Target, an archaeal ubiquitin-like domain-containing protein: MKIRIVPAVGGGAPIELEVSPNATIGAIRTKVSAMKKLPPDTTRLTYKGRALKDTETLQSLGVQDGDKLVLITRTVGGYGRGRGIC

Starting minibinder: SARLKRRLRRIVRRIARIAPGAKEPYEEAILGLDEQPDEALRLARIISQNVLDDFKRAGGSLRLFRRLRRLQREFLRVFRRAVRAVRRARQ

Predicted complex (target, then binder):
């Protein structure tokens, strides 16, 4: 199925993904975090306002083909051990 | 509390006049209030910081930046009241 990962403010362009309905939220979040070069612990996915658990699947959530998930990221407060660039 | 959510949505409309991209993310946080009030508040704080960073990066005026910050402070104040109301109703 196709889904759209729509970053909240400042997160760049939407990502379209082709994924299995059996894909876990954890796998999707890890993949999207890597594509956006973000630490996974700074990212969250929501669907219709619900924060999603990594153990849930697209099928168990009732996600349909073409639906969006919102990616919300915590921006680092200006510095850290990572790069100084977002 | 429908009353607090209506007030939150009113504030979001004012924020969106300054930063249109903020509307949908804030509405997402409001949707999470009843089921996940603590996570919804965390999201609202993250969204607020992201909106300010984006406005600043886009070169927005200082006058509008200060107004935006004021609206966000009001939004978060009302949002925390909504979280407390949900917690009280569940306990």
């Amino acid at each position: 199925m196709k889904i759209r990962i729509v970053p909240a403010v400042g997160g760049g362009a939407p990502i379209e993904l082709e994924v299995s309905p059996n894909a876990t939220i954890g796998a999707i979040r890890t993949k999207v975090s890597a594509m956006k070069k973000l630490p996974p612990d700074t990212t969250r996915l929501t669907y219709k306002g619900r924060a999603l658990k990594d153990t849930e699947t697209l099928q168990s959530l009732g996600v349909q083909d073409g639906d969006k998930l919102v990616l919300i990221t915590r921006t680092v407060g200006g510095y850290g051990r990572g790069r100084g660039i977002c | 509390s429908a009353r607090l959510k209506r007030r939150l949505r009113r504030i979001v409309r004012r924020i969106a006049r300054i930063a249109p991209g903020a509307k949908e993310p804030y509405e997402e946080a409001i949707l999470g209030l009843d089921e996940q009030p603590d996570e919804a508040l965390r999201l609202a704080r993250i969204i607020s910081q992201n909106v300010l960073d984006d406005f600043k990066r886009a070169g927005g005026s200082l006058r509008l930046f200060r107004r935006l910050r004021r609206l966000q402070r009001e939004f978060l104040r009302v949002f925390r009241r909504a979280v407390r109301a949900v917690r009280r109703a569940r306990q």

Every structure and outcome here is a computed prediction, not a laboratory measurement.

## Variant 1: Glu28His

The starting design is the first template, the best design so far. Its Glu28 hydrogen-bonds to target Thr46 and the Gly49 backbone, and lies against target Val70. Does Glu28His raise predicted binding?

Prediction: It doesn't; it lowers it. The binder cannot be placed reliably on the target, perhaps because a ring cannot reproduce the carboxylate's hydrogen bonds.

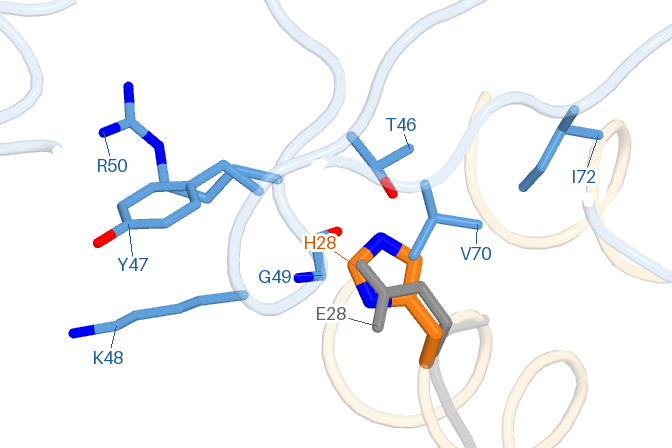
Glu28His overlaid on the template's pose, with the old side chain gray, the new one orange, and target residues including Thr46, Gly49 and Val70 blue. Here and below, any dashes link polar atoms that lie close in one sampled model; only those that persist from model to model count as bonds in the text.

## Variant 2: Gln36Leu

Gln36, in the loop between binder helices 2 and 3, hydrogen-bonds to the backbone of target Ala51. Should Gln36Leu be carried forward?

Prediction: No; it seems to undermine binding. No dependable binding arrangement emerges. Leucine's side chain cannot form that hydrogen bond, which may explain the loss.

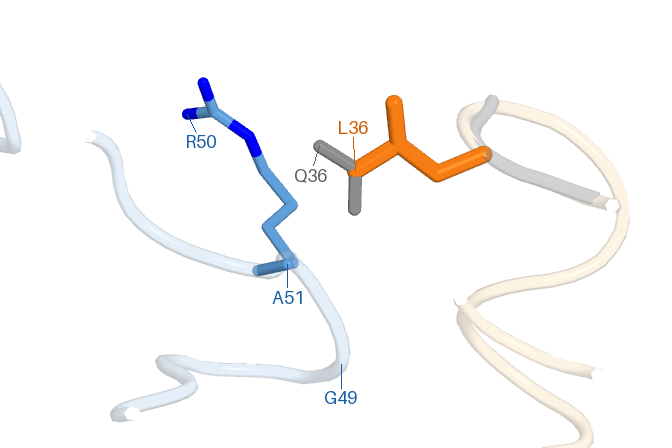
Gln36Leu overlaid on the template's pose, beside target Gly49, Arg50 and Ala51.

## Variant 3: Glu28Thr

Does Glu28Thr, replacing the helix 2 residue that bonds to target Thr46 and Gly49, damage the interface?

Prediction: Yes, binding likely suffers. The binder's position becomes uncertain. Threonine can hydrogen-bond, but is probably too short to reach the same partners.

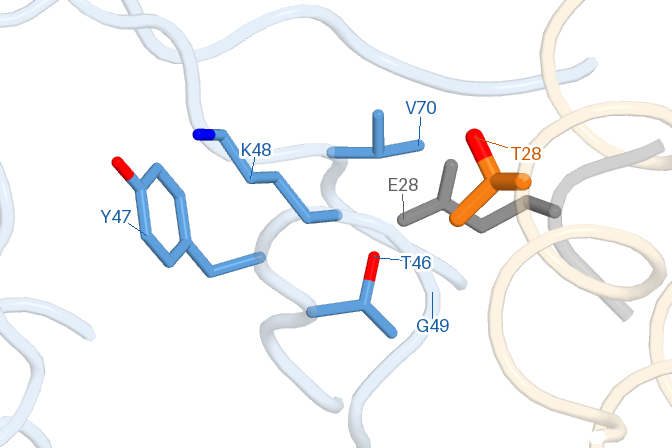
Glu28Thr near target Thr46, Gly49 and Val70.

## Variant 4: Asp53Val

Asp53, on binder helix 3, only grazes target Thr75. Is Asp53Val enhancing, neutral or detrimental for predicted affinity?

Prediction: Enhancing, and this variant becomes the template. Val53 makes no lasting target contact, but binder Gln49 gains a hydrogen bond to target Thr75. The benefit may be indirect.

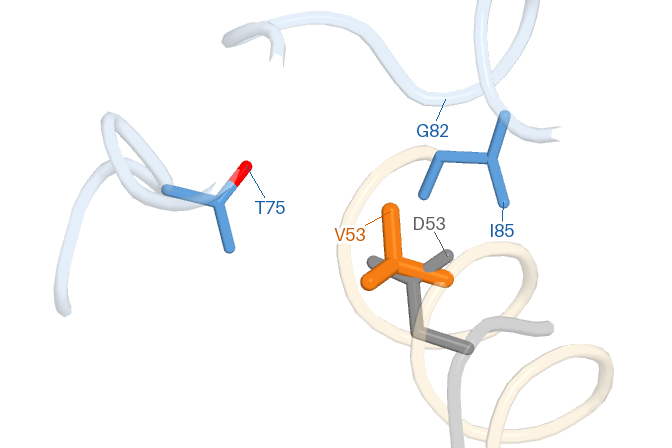
Asp53Val with target Thr75, Gly82 and Ile85.

## Variant 5: Gly21Asn

Gly21, on binder helix 2, hardly reaches target Val9. Does Gly21Asn raise predicted binding?

Prediction: It does, and the mutation joins the template. Asn21 rests against target Val9. That added packing seems to outweigh the losses: binder Pro25 and Asn50 leave Val9, and binder Gln49 drops its bond to target Thr75.

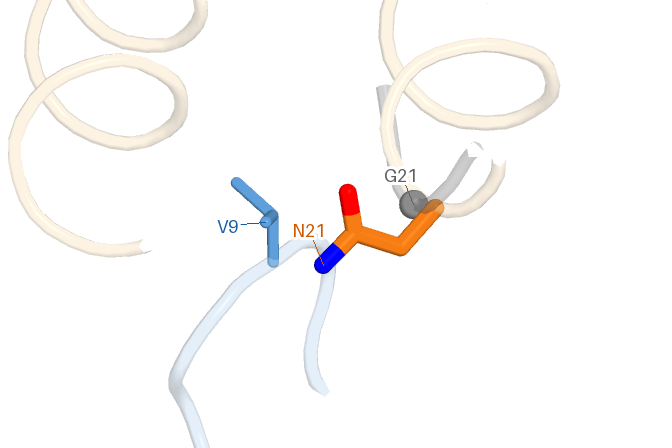
Gly21Asn beside target Val9.

## Variant 6: Glu39Val

Glu39, on binder helix 3, forms a salt bridge with target Arg44 and contacts target Ala51. Should Glu39Val be carried forward?

Prediction: No; it seems to undermine binding severely. Val39 only brushes Ala51, although binder Asn50 regains target Val9. The likely cost is leaving Arg44 without its negative partner.

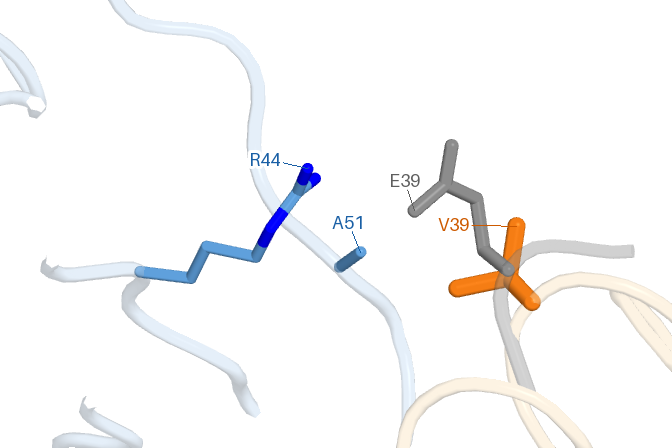
Glu39Val with target Arg44 and Ala51.

## Variant 7: Gln36Val

In this template, binder Gln36 lies against target Arg50 and Ala51 and bonds to the latter's backbone. Does Gln36Val damage the interface?

Prediction: Yes, binding likely suffers greatly. The modelled complex is too uncertain to interpret. Like leucine, valine lacks the amide that probably secures this loop.

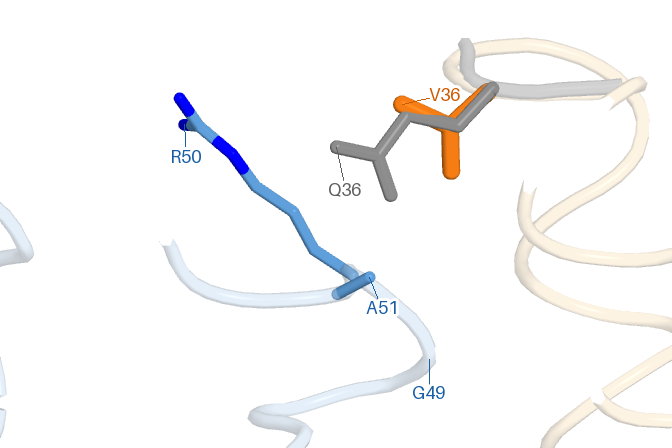
Gln36Val overlaid on the template's pose, near target Arg50 and Ala51.

## Variant 8: Glu28Asp

Glu28Asp keeps the charge but shortens the side chain that reaches target Thr46, Gly49 and Val70. Is it enhancing, neutral or detrimental for predicted affinity?

Prediction: Strongly detrimental. The binder finds no convincing placement. Charge alone appears insufficient, and the hydrogen bonds probably need glutamate's extra methylene.

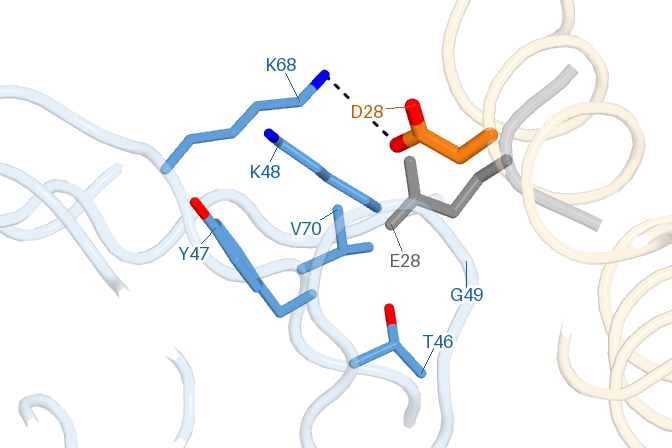
Glu28Asp with target Thr46, Gly49, Lys68 and Val70.

## Variant 9: Leu43Ile

Leu43, on binder helix 3, sits against the target's strand residues Arg44 and Ile72. Does Leu43Ile raise predicted binding?

Prediction: It does, by a large margin, and this variant becomes the template. Ile43 keeps the same partners, while binder Glu35 and Asn50 gain packing against target Arg50 and Val9, respectively. Branching nearer the backbone may seat the helix better, though the contacts do not fully explain so large a gain.

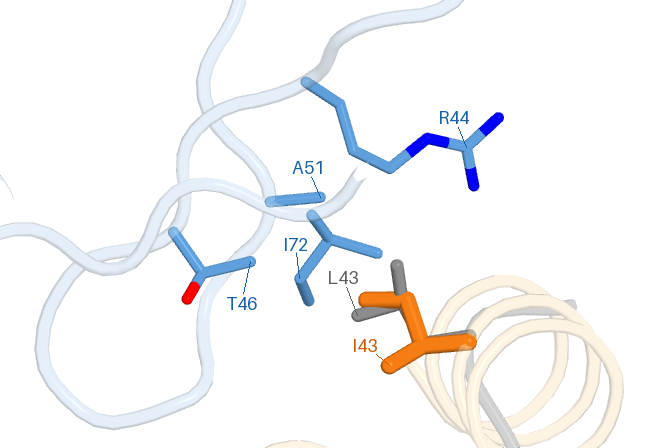
Leu43Ile among target Arg44, Thr46, Ala51 and Ile72.

## Variant 10: Gln49Ala

Gln49, on binder helix 3, now only skims target Thr75. Should Gln49Ala be carried forward?

Prediction: Optional; binding seems about the same, and the template keeps Gln49. Ala49 has no consistent target contact, and binder Asn21 loses its packing against target Val9. Position 49 appears peripheral.

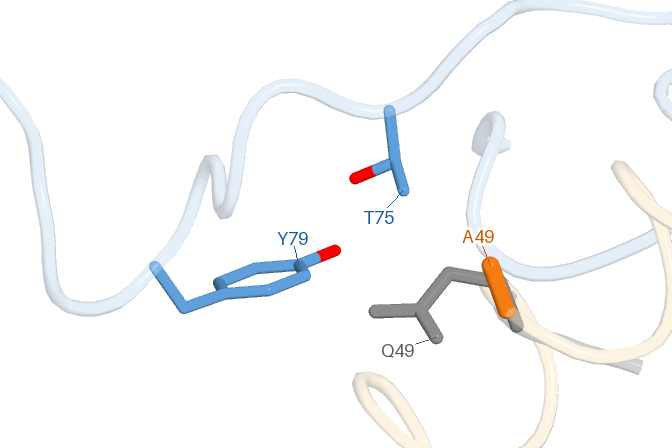
Gln49Ala with target Thr75 and Tyr79.

## Variant 11: Glu28Leu

Glu28Leu puts a hydrophobic side chain where glutamate bonds to target Thr46 and Gly49. Does it damage the interface?

Prediction: Yes, binding likely suffers badly. The binder shifts, with Leu28 against target Lys68 and Val70. Binder Glu24 and Pro25 pick up target Val6, but binder Glu35 loses its salt bridge to target Arg50. The new packing apparently cannot replace the polar anchors.

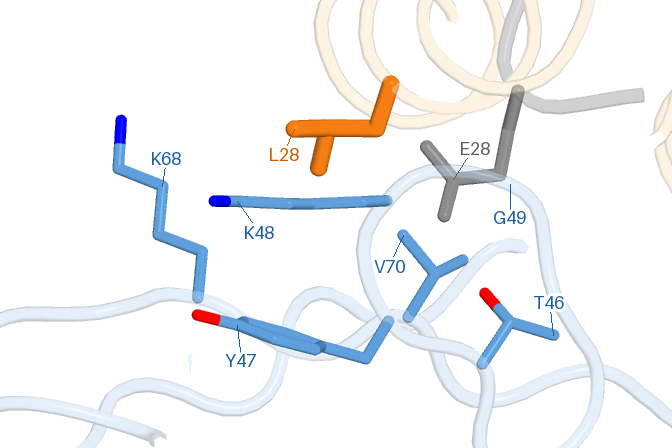
Glu28Leu near target Thr46, Gly49, Lys68 and Val70.

## Variant 12: Ile43Ser

Binder Ile43 nestles against target Arg44 and Ile72. Is Ile43Ser enhancing, neutral or detrimental for predicted affinity?

Prediction: Strongly detrimental. Ser43 scarcely reaches either partner, and binder Asn21 and Glu28 lose packing against target Val9 and Thr46, respectively. A small polar side chain probably leaves a gap where hydrophobic bulk is needed.

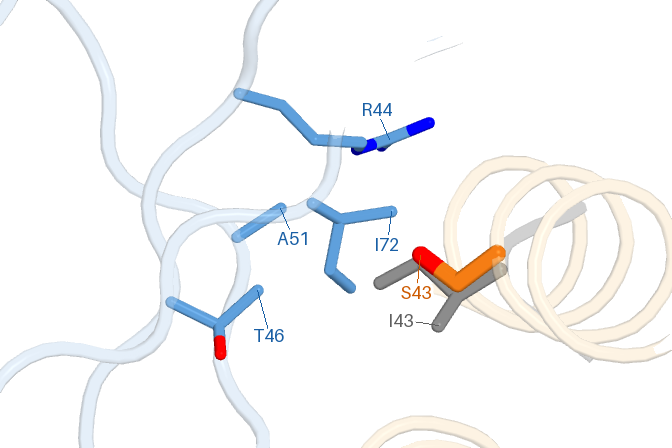
Ile43Ser with target Arg44, Thr46 and Ile72.

## Variant 13: Gln36Ile

Does Gln36Ile, replacing the loop residue that touches target Arg50 and bonds to the Ala51 backbone, raise predicted binding?

Prediction: It doesn't; it lowers it sharply. No trustworthy pose results. Leucine, valine and isoleucine together suggest that hydrophobic bulk is no substitute for this hydrogen bond.

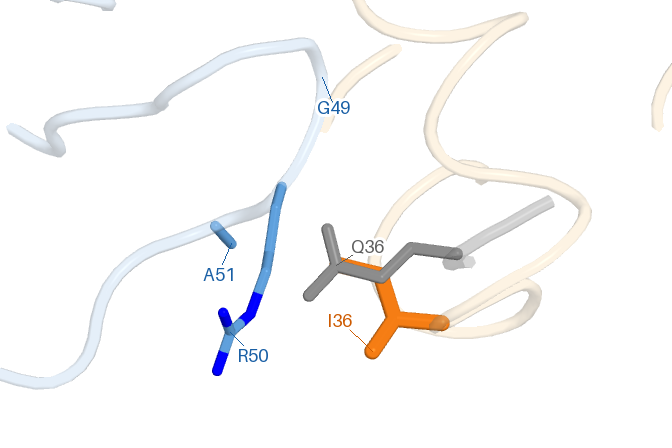
Gln36Ile beside target Gly49, Arg50 and Ala51.

## Variant 14: Asn21Leu

Binder Asn21 leans on Val9, in a target loop. Should Asn21Leu be carried forward?

Prediction: No; it seems to weaken binding greatly. Leu21 makes only glancing contact with Val9. Binder Glu28 loses packing against target Thr46 and Gly49, as does binder Gln36 against target Arg50. Leucine's shape may fit poorly despite its hydrophobic neighbor, unsettling helix 2.

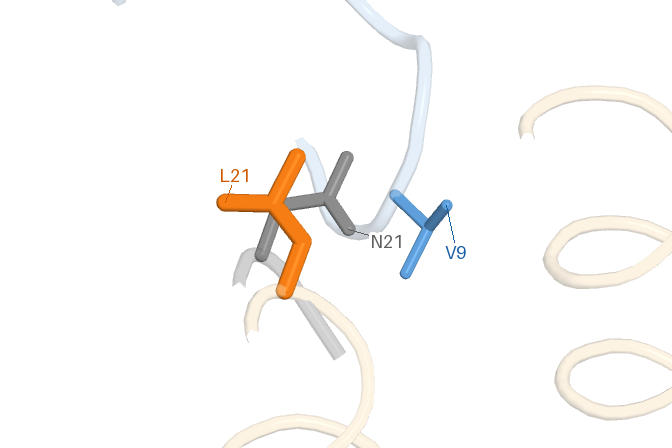
Asn21Leu next to target Val9.

## Variant 15: Leu31Phe

Leu31, on binder helix 2, lies against target Lys48. Does Leu31Phe damage the interface?

Prediction: Yes, binding likely suffers heavily. Phe31 touches both target Lys48 and Gly49, but binder Asn21, Glu28 and Glu35 lose packing against target Val9, Thr46 and Arg50, respectively. The larger ring may prop the helix away from the target.

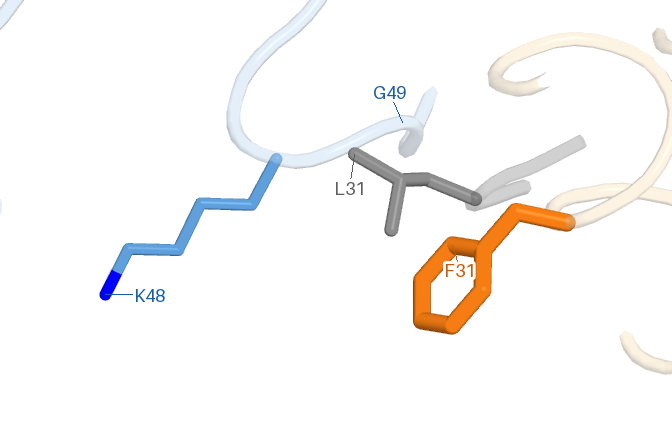
Leu31Phe with target Lys48 and Gly49.

## Variant 16: Glu28Met

Glu28Met puts a long, uncharged side chain where glutamate bonds to target Thr46 and Gly49. Is it enhancing, neutral or detrimental for predicted affinity?

Prediction: Detrimental. In a shifted pose, Met28 contacts target Lys48, Lys68 and Val70, and its backbone bonds to that of Gly49. Binder Glu24 gains a salt bridge to target Arg4, while binder Glu35 loses its bridge to target Arg50. Length without the carboxylate seems insufficient.

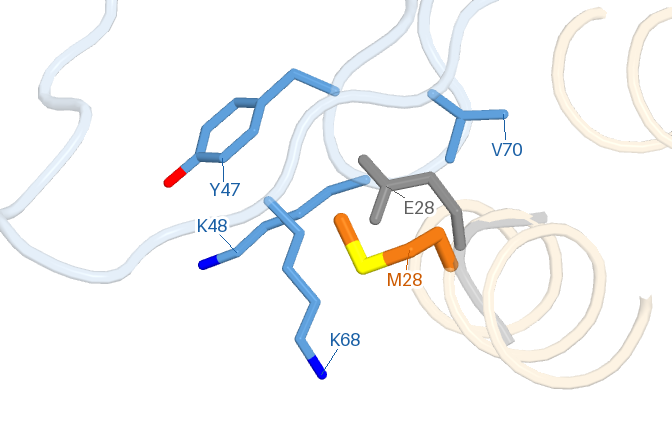
Glu28Met, with the template overlaid on the new pose, near target Lys48, Lys68 and Val70.

## Variant 17: Val51Tyr

Val51, on binder helix 3, meets target Val9. Does Val51Tyr raise predicted binding?

Prediction: It doesn't; it lowers it steeply. Where the binder sits becomes unclear. Tyrosine is plausibly too large for the space beside this target loop.

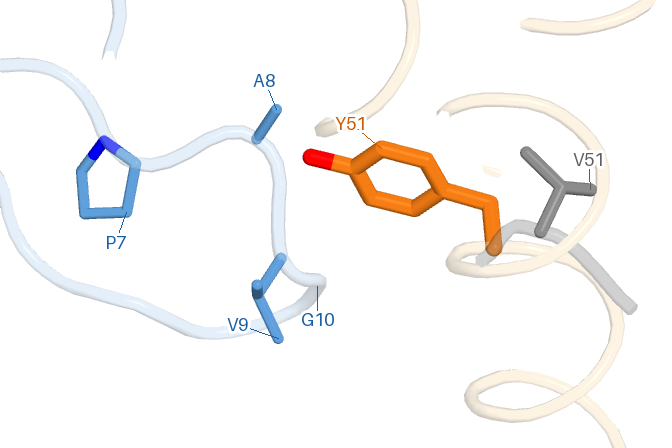
Val51Tyr beside target Pro7, Ala8, Val9 and Gly10.

## Variant 18: Glu28Tyr

Glu28Tyr brings an aromatic ring to glutamate's site against target Thr46, Gly49 and Val70. Should it be carried forward?

Prediction: No; it seems to undermine binding severely. The complex has no reliable geometry. A hydroxyl on a bulky ring probably cannot stand in for the carboxylate.

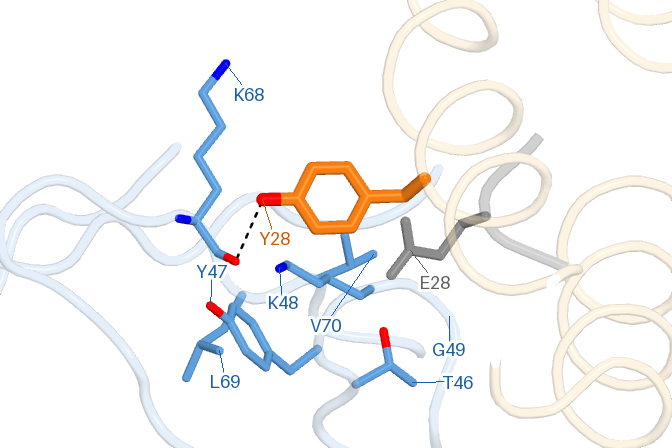
Glu28Tyr among target Thr46, Gly49, Lys68 and Val70.

## Variant 19: Glu39Arg

Binder Glu39 pairs with target Arg44 and touches target Ala51. Does the charge reversal Glu39Arg damage the interface?

Prediction: Yes, binding likely suffers greatly. Arg39 keeps the Ala51 contact but loses the salt bridge, and binder Asn21 and Ile46 lose packing against target Val9 and Arg74, respectively. As with valine, the missing negative charge is the probable cause, perhaps compounded here by repulsion.

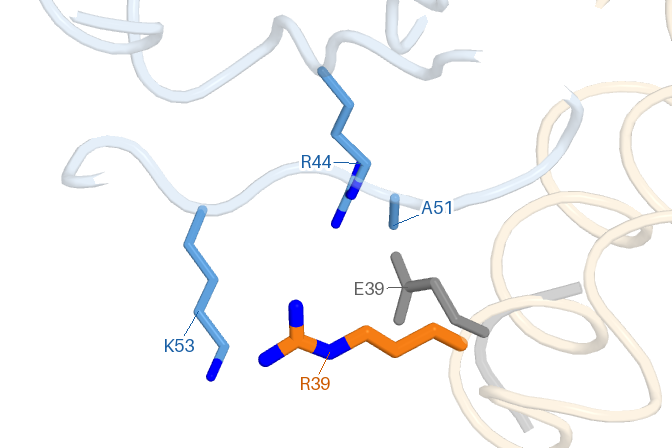
Glu39Arg with target Arg44, Ala51 and Lys53.

## The final design

The best design carries Gly21Asn, Leu43Ile and Asp53Val. It has a confidently modelled interface and is predicted to bind far better than the start.

Final sequence: SARLKRRLRRIVRRIARIAPNAKEPYEEAILGLDEQPDEALRIARIISQNVLVDFKRAGGSLRLFRRLRRLQREFLRVFRRAVRAVRRARQ

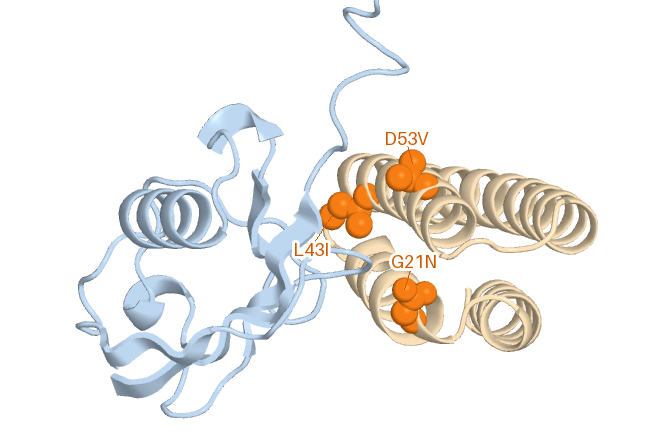
The final complex, with the target pale blue, the binder pale orange, and the side chains changed from the start as orange spheres.

## What this target wants

The predictions favor precise polar anchors on the binder: Glu28 for target Thr46 and the Gly49 backbone, Gln36 for the target's Ala51 backbone, and Glu39 opposite target Arg44. Every replacement tried at these positions lowers predicted binding, even aspartate at 28.

Around them, shape appears decisive. The favored binder residues are isoleucine at 43 against target Arg44 and Ile72, leucine at 31 against target Lys48, and asparagine at 21 with valine at 51 around target Val9. Valine is preferred to aspartate at 53 despite making no steady contact, and position 49 tolerates alanine. Binder Glu35, Ile46 and Asn50 also engage the target, through a salt bridge, packing and a hydrogen bond respectively, but no variant tests them.

The predictions argue against hydrophobic replacements for the anchors, positive charge at 39, aromatic rings at 31 or 51, leucine at 21, and a small polar residue at 43.